User: The target is a DNA binding protein from Omegavirus, possibly one domain of it: MPGIEPVPGTQSKLESKGTGTMDITALISTASEGLAWLEENADTAELDALRTRRGEARAAAHRAFVHANDDEDFNRAYDLLIAIDRY
The starting antibody Fv, numbered sequentially along each chain, is: VH: EVQLVQSGAEVKKPGESLKISCKGSGYSLTDDAIGWVRQMPGKGLEWMGDIIPEASATTYSEKFKVQVTISADKSISTAYLQWSSLKASDTAMYYCARIMRDSGGRSIKVYDYWGQGTLVTVSS VL: DIVMTQTPLSLSVTPGQPASISCRSSQSLVESGGKIYLHWYLQKPGQSPQLLIYKNSNRFSGVPDRFSGSGSGTDFTLKISRVEAEDVGVYYCSQSGQYPWTFGQGTKVEIK

The predicted pose of the binder on its target:
């Protein structure tokens, strides 16, 4: 995290590369962690918290789906989107 | 036997709305991702976007994002492509296609089965 | 967007003779792990597209072995070892390595 990830605002360029958008593994991890939280907490969580956590997990999964370069990541994101939508 | 059956040809005037359909026949397409592809008269193929009906997750080409709406009704195994206000430049053949599944049920990023196409003609 | 460029745009072939269609992409289609999301479709007159070859070299179910795909990097080729009358139509290459998925402009194959 520190010093290995350029912040887009630091360079002030119109075209920035791959810092958040190209990190498919991080997006899948975020979606998977959100799904795990939903699996444990959906029946007991406050409604606003549920909506927020589901929305964040779904957004990460969808971005992973869009930017997946191979079938393996494509299928992982696909399965996450379906699973998250159940909550 | 996998089939995608599309709604019939349409003749419309500029400014009219339109919703065309793509229905899975012989199976439920709610498990599949469905893409929409445009072919303008005498031209090649253009990807417009896709949908995962089970998740209601839709992805658009930037070119078409504000031009059309892609949706699905999974209860009747049907995907839709919709315009709120047609233009003459929307005259084209529109295909739906499904993303391929391997024998293990995993997606392969390619279209294997295509609908028969819906011809949309928009003229004054 | 990845631009896909086909050559030739038109091809007239004597039945029984080979045909070859070239597809060039504006950037490499080789993904990490060596996978290539380059595909070939045939659109016969009056029909919707049908899949022939996926992921560079895999024939789709029911596609005769006279069709083969090859290539790497940015240069890809579809070969038909012996053209038959049923092979007439427009051939498209396509990439699905990144959104938006894109197609070549097509190669029309006719029998002379």
């Amino acid at each position: 995290m520190p010093g290995i990830e350029p912040v887009p605002g630091t360079q002030s360029k119109l075209e920035s590369k791959g810092t958040g958008t190209m990190d498919i593994t991080a997006l899948i991890s975020t979606a998977s962690e959100g799904l795990a939280w939903l699996e444990e907490n959906a029946d007991t969580a406050e409604l606003d918290a549920l909506r927020t956590r589901r929305g964040e997990a779904r957004a990460a999964a969808h971005r992973a789906f869009v930017h997946a370069n191979d079938d393996e990541d494509f299928n992982r994101a696909y399965d996450l989107l379906i699973a998250i939508d159940r909550y | 036997e996998v089939q995608l059956v599309q709604s019939g040809a349409e003749v419309k005037k500029p400014g009219e709305s339109l919703k065309i359909s793509c229905k899975g026949s012989g199976y439920s397409l709610t498990d599949d991702a469905i893409g929409w592809v445009r072919q303008m008269p005498g031209k090649g193929l253009e990807w417009m976007g896709d949908i995962i009906p089970e998740a209601s997750a839709t992805t658009y080409s930037e070119k078409f994002k504000v031009q059309v709406t892609i949706s699905a009704d999974k209860s009747i195994s049907t995907a839709y492509l919709q315009w709120s206000s047609l233009k003459a430049s929307d005259t084209a053949m529109y295909y739906c296609a499904r993303i391929m599944r391997d024998s293990g049920g995993r997606s392969i990023k390619v279209y294997d089965y295509w609908g028969q196409g819906t011809l949309v003609t928009v003229s004054s | 967007d990845i631009v896909m460029t086909q050559t030739p745009l038109s091809l007239s072939v004597t039945p029984g003779q080979p045909a070859s269609i070239s597809c060039r992409s504006s950037q490499s289609l080789v993904e990490s792990g060596g996978k290539i999301y380059l595909h070939w479709y045939l659109q016969k007159p009056g029909q919707s597209p049908q899949l022939l070859i996926y992921k560079n070299s895999n024939r789709f179910s029911g596609v005769p072995d006279r069709f083969s795909g090859s290539g790497s990097g940015t240069d890809f080729t579809l070969k038909i070892s012996r053209v038959e009358a049923e092979d007439v139509g427009v051939y498209y290459c396509s990439q699905s390595g990144q959104y938006p998925w894109t197609f070549g402009q097509g190669t029309k194959v006719e029998i002379k």
How does it sit?

Model: Every structure and binding effect here is computed rather than measured. Binder residues carry VH or VL; the rest are the target's. The VH loops cover a helical face including F65, F74, Y78, L81 and I82, while VL meets N69, D70 and D71. Each design is compared with the parent, the best so far.

User: VH I52 rests against F65, Y78 and I82. Which way, if any, does I to R at position 52 move binding?

Model: Downward, by prediction. No reliable pose emerges, but burying a charge in this hydrophobic patch is probably costly.

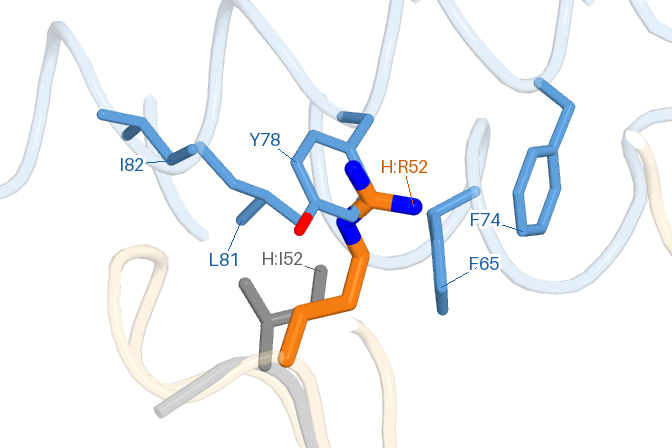
VH I to R at position 52, overlaid on the parent's pose near F65, Y78 and I82, with the old side chain gray, the new orange and target residues blue. These views use one predicted model apiece and draw its polar contacts as dashes; a bond that most other predictions lack is treated as absent in the text.

User: Take S to V at VH position 56 with Y to L at VL position 37. The serine's backbone hydrogen-bonds to R58; the tyrosine touches D70 and hydrogen-bonds to D71. Would one anticipate weaker binding?

Model: Yes, weaker binding is predicted. The pose is uncertain. Leucine lacks the tyrosine's hydroxyl, which may matter, but neither substitution is isolated.

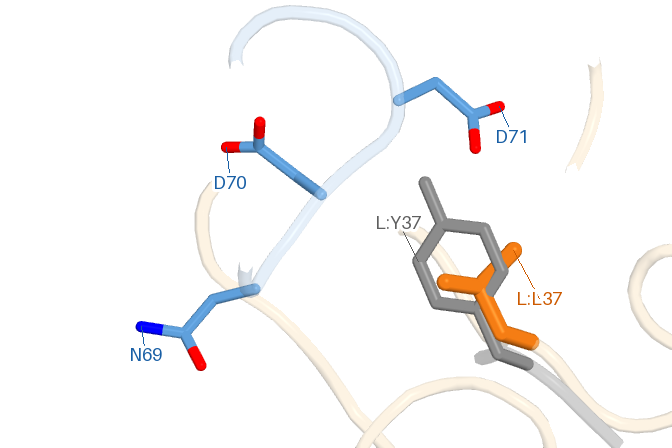
VL Y to L at position 37, beside N69, D70 and D71.

User: VH D32 grazes Y78. Does D to Q at position 32 make a weaker binder?

Model: Not weaker, just equivalent in the model. Glutamine also stays at the margin of Y78, and the parent stands.

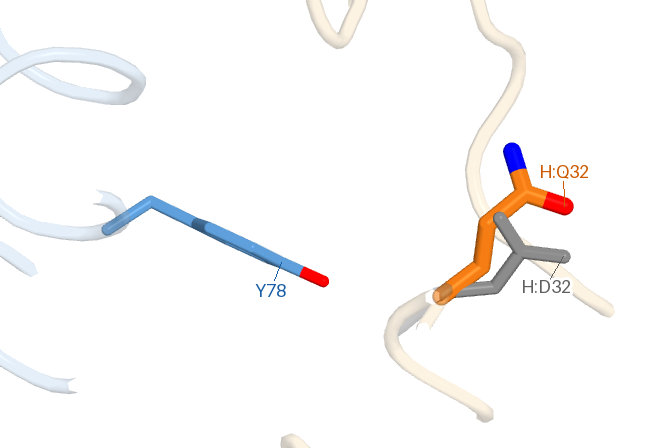
VH D to Q at position 32, beside Y78.

User: VL G97 hardly reaches A68 and N69. After G to T at position 97, does binding go down?

Model: No, predicted binding goes up, and this becomes the parent. The threonine's backbone hydrogen-bonds to N69, perhaps because a residue less flexible than glycine steadies the loop.

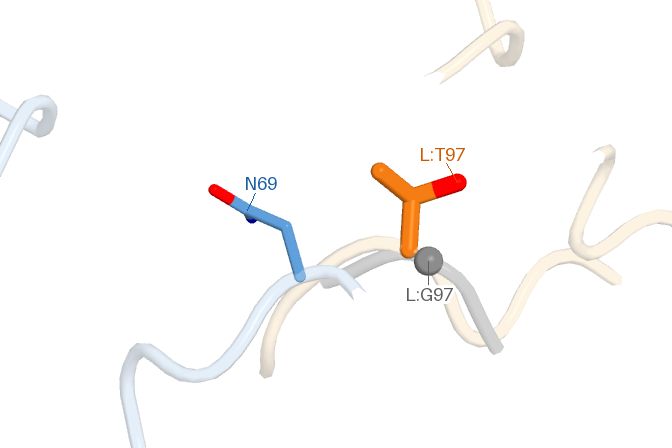
VL G to T at position 97, beside N69.

User: VL Q98 brushes N69. Where does Q to S at position 98 move binding?

Model: It is predicted to stay put. Serine makes equally faint contact and is not kept.

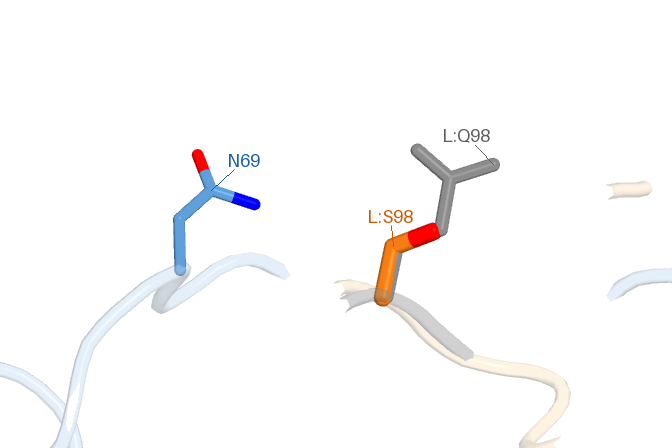
VL Q to S at position 98 near N69, with the parent overlaid on the new pose.

User: VH S107 touches F74, and its backbone hydrogen-bonds to N75. Would one expect S to L at position 107 to bind less well?

Model: No, far better binding is expected, making this the parent. Leucine keeps the backbone bond and lies against F74, N75 and Y78. Burying those aromatic surfaces likely outweighs changes elsewhere: VH A33 loses its backbone bond to Y78, VH A55 trades I82 for D85, and VH E54 nears the like-charged D85.

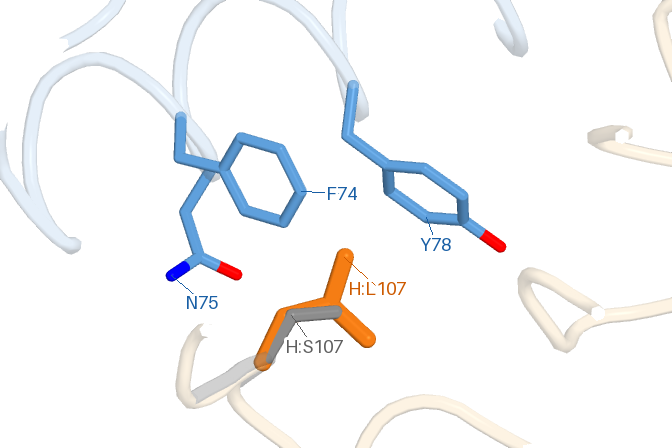
VH S to L at position 107 near F74, N75 and Y78, with the earlier binder overlaid on the new pose.

User: VH T58 hydrogen-bonds to H62 through its backbone. Does T to K at position 58 weaken the binder?

Model: No, it is modelled as equivalent, so the parent stays. Lysine makes the same bond, which needs no particular side-chain group.

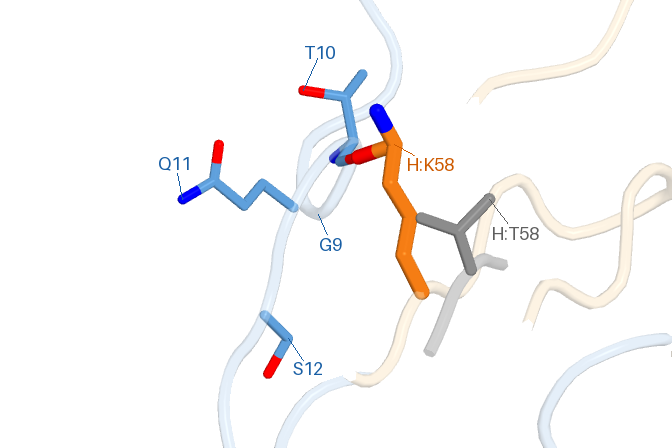
VH T to K at position 58, near G9, T10, Q11 and S12.

User: VH A57 sits against H62 and L81. After A to W at position 57, does binding drop?

Model: Yes, predicted binding drops. Tryptophan keeps both contacts and reaches R58, while VH A55 loses contact with D85. The bulky ring may displace the loop, so touching more need not help.

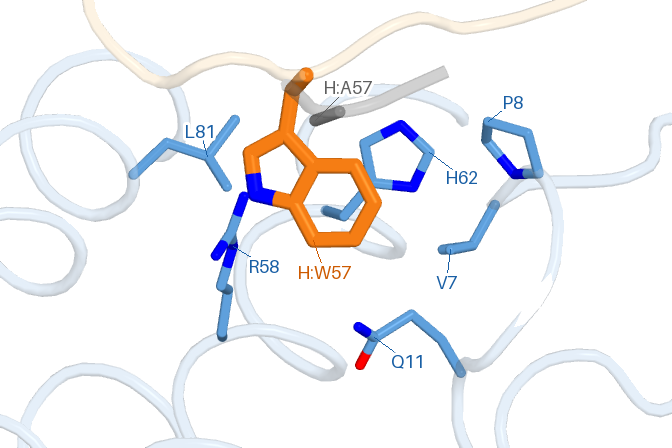
VH A to W at position 57, near R58, H62 and L81.

User: VH I52 now contacts F65 and Y78, and VH I99 contacts F74. Which way does binding move with I to V at position 52 plus I to Y at position 99?

Model: Downward, in the prediction. Both keep their partners and valine adds L81, but VH K109 and VL Y37 lose their packing against D70, and VH K109 its backbone bond to D71. That disturbance may be the cost, though either substitution could cause it.

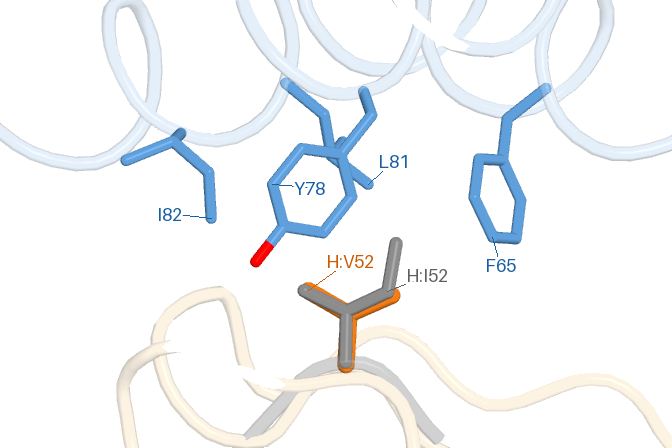
VH I to V at position 52, among F65, Y78, L81 and I82.

User: VH D50 skims F65, and VH A57 meets H62 and L81. Would one anticipate weaker binding from D to N at position 50 with A to V at position 57?

Model: Yes, far weaker binding is predicted. Asparagine has no stable contact, valine adds F65, and VH T59 loses its hydrogen bond to H62, although others form elsewhere. Crowding at VH position 57 would fit the tryptophan result, but removing the aspartate's charge could also matter.

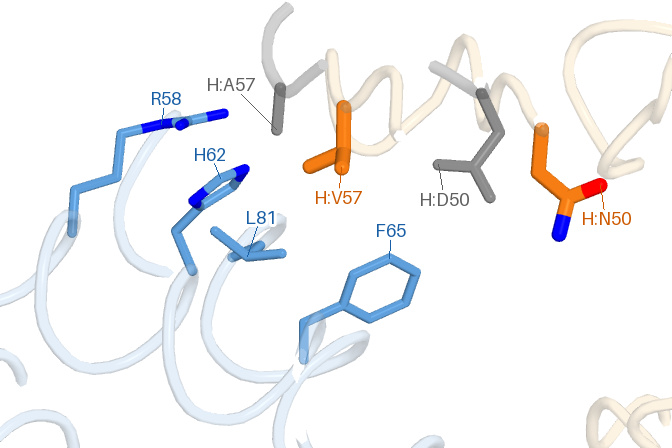
VH A to V at position 57 and D to N at position 50, with R58, H62, F65 and L81.

User: VL Y99 leans on F65 and V66. Does Y to N at position 99 make a weaker binder?

Model: Not weaker, just comparable by prediction, and it is not kept. Asparagine only grazes V66, the pose shifts, and VH T59 loses its bond to H62. The contacts do not explain this tolerance.

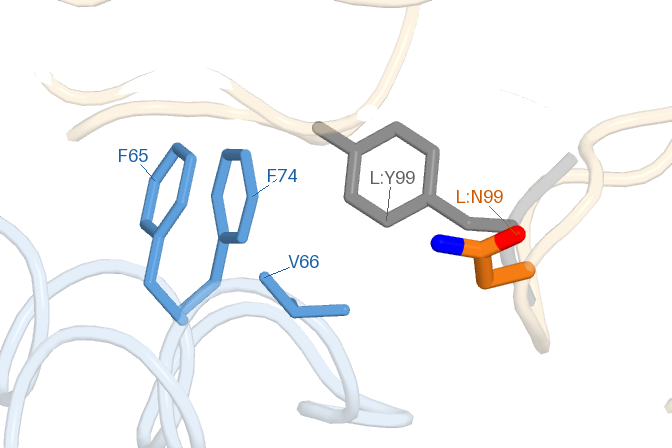
VL Y to N at position 99, near F65, V66 and F74.

User: Back to VH T58 and its backbone bond to H62. After T to S at position 58, does binding fall?

Model: No, computed binding stays level, and threonine remains. Serine scarcely meets H62, and VH A55 and VH A57 slip off L81, apparently at little cost.

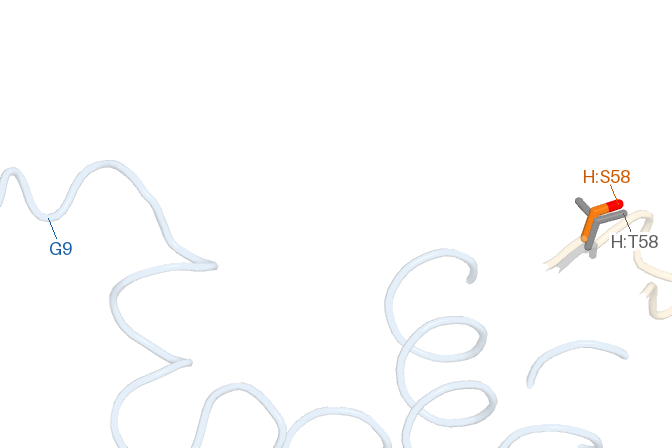
VH T to S at position 58, near G9.

User: VH E54 touches I82 and lies near D85. In what direction does E to A at position 54 move binding?

Model: In neither, by prediction, so the parent stands. Alanine hardly reaches either residue; relief from charge repulsion may offset the lost packing.

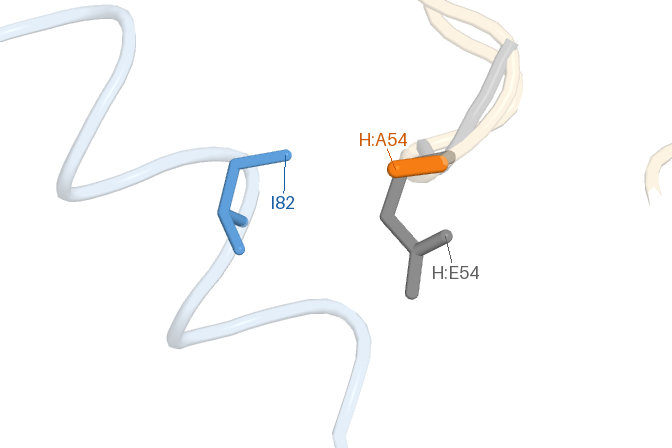
VH E to A at position 54, beside I82.

User: VH I108 brushes D71. Would one expect I to V at position 108 to bind less well?

Model: No, comparable binding is expected, and the parent stays. Valine is similarly peripheral, though VL Y37 loses its bond to the D71 side chain.

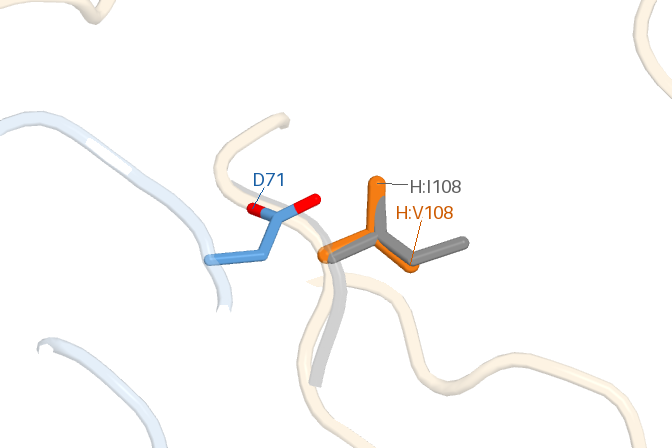
VH I to V at position 108, beside D71.

User: VL S32 just reaches D70. Does S to H at position 32 weaken the binder?

Model: No, it is modelled as equivalent and is not carried forward. Histidine finds no lasting contact, suggesting this position contributes little.

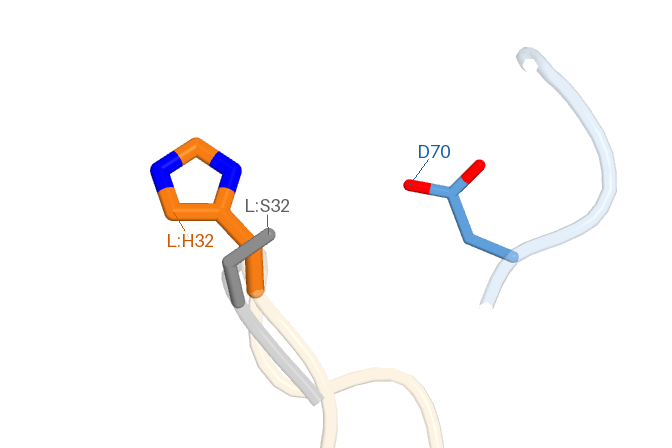
VL S to H at position 32, near D70.

User: VH R106 touches and hydrogen-bonds to N75 and forms a salt bridge with D79. After R to K at position 106, does binding go down?

Model: No, predicted binding holds level, and arginine stays. Lysine retains only the packing against N75. The polar links may add little because water competes for them.

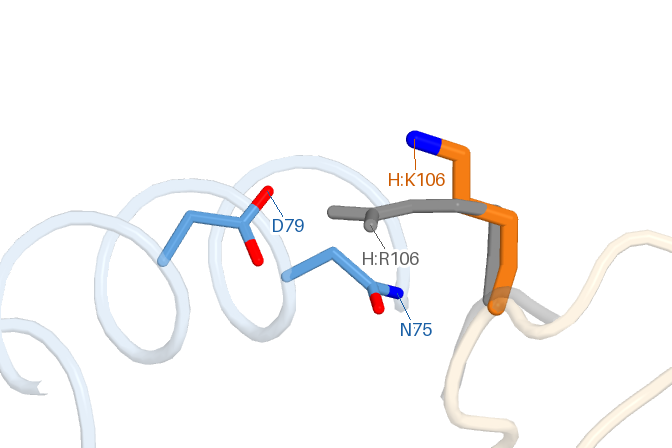
VH R to K at position 106, with N75 and D79.

User: VH A33 now lacks a stable contact; VH A55 touches L81 and D85, with a backbone bond to R58. Which way do A to V at position 33 and A to T at position 55 move binding?

Model: Upward, by prediction, giving a new parent. Valine settles against F65 and Y78, while threonine keeps alanine's contacts and adds I82. Both plausibly fill small hydrophobic gaps, though neither can be credited alone. Elsewhere, VH K109 gains a bond to the N69 backbone and VH S56 loses its bond to R58.

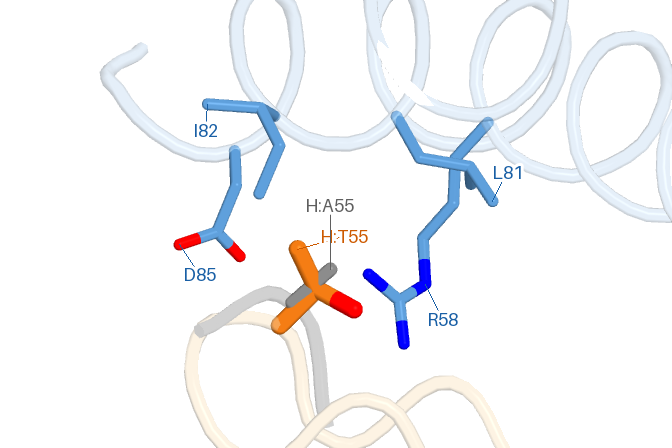
VH A to T at position 55, with R58, L81, I82 and D85.

User: With VH T55 meeting R58, L81, I82 and D85, would one anticipate weaker binding from T to Q at position 55?

Model: Yes, weaker binding is predicted. Glutamine keeps those partners, but VH A57 loses L81, so the longer, more flexible side chain may fit less snugly.

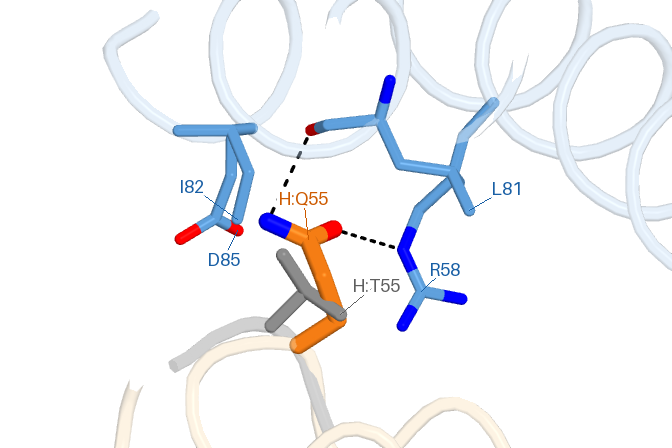
VH T to Q at position 55, with R58, L81, I82 and D85.

User: Which design is best overall?

Model: The one with VH V33, VH T55, VH L107 and VL T97, predicted to bind far better than the start: VH: EVQLVQSGAEVKKPGESLKISCKGSGYSLTDDVIGWVRQMPGKGLEWMGDIIPETSATTYSEKFKVQVTISADKSISTAYLQWSSLKASDTAMYYCARIMRDSGGRLIKVYDYWGQGTLVTVSS VL: DIVMTQTPLSLSVTPGQPASISCRSSQSLVESGGKIYLHWYLQKPGQSPQLLIYKNSNRFSGVPDRFSGSGSGTDFTLKISRVEAEDVGVYYCSQSTQYPWTFGQGTKVEIK

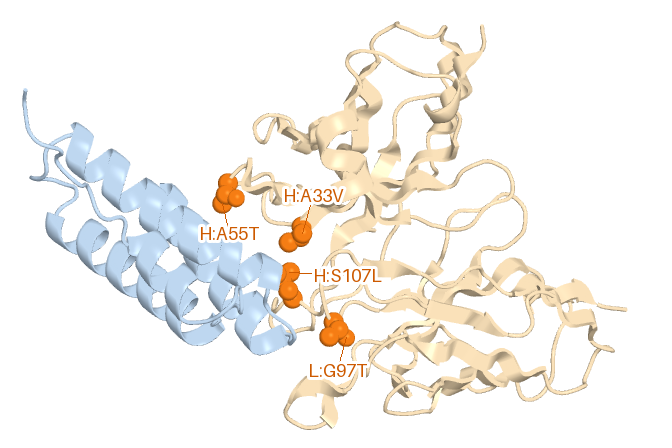
The final complex, target pale blue and binder pale orange, with side chains that differ from the start as orange spheres.

User: What does this target want from a binder?

Model: The predictions favor aliphatic side chains over F65, F74 and Y78: most clearly VH L107, alongside VH I52 and VH I99. They also favor the compact, branched pair of VH V33 and VH T55, the latter against L81 and I82.

Around N69 to D71, they favor hydrogen bonding, as from the backbone of VL T97. The best model also uses VL Y37 and VH K109 there, plus a salt bridge from VL K55, though none of these is tested alone.

They disfavor arginine at VH position 52, glutamine at VH position 55 and bulk at VH position 57. Paired substitutions also suggest caution in replacing VH D50, VH I99 or VL Y37.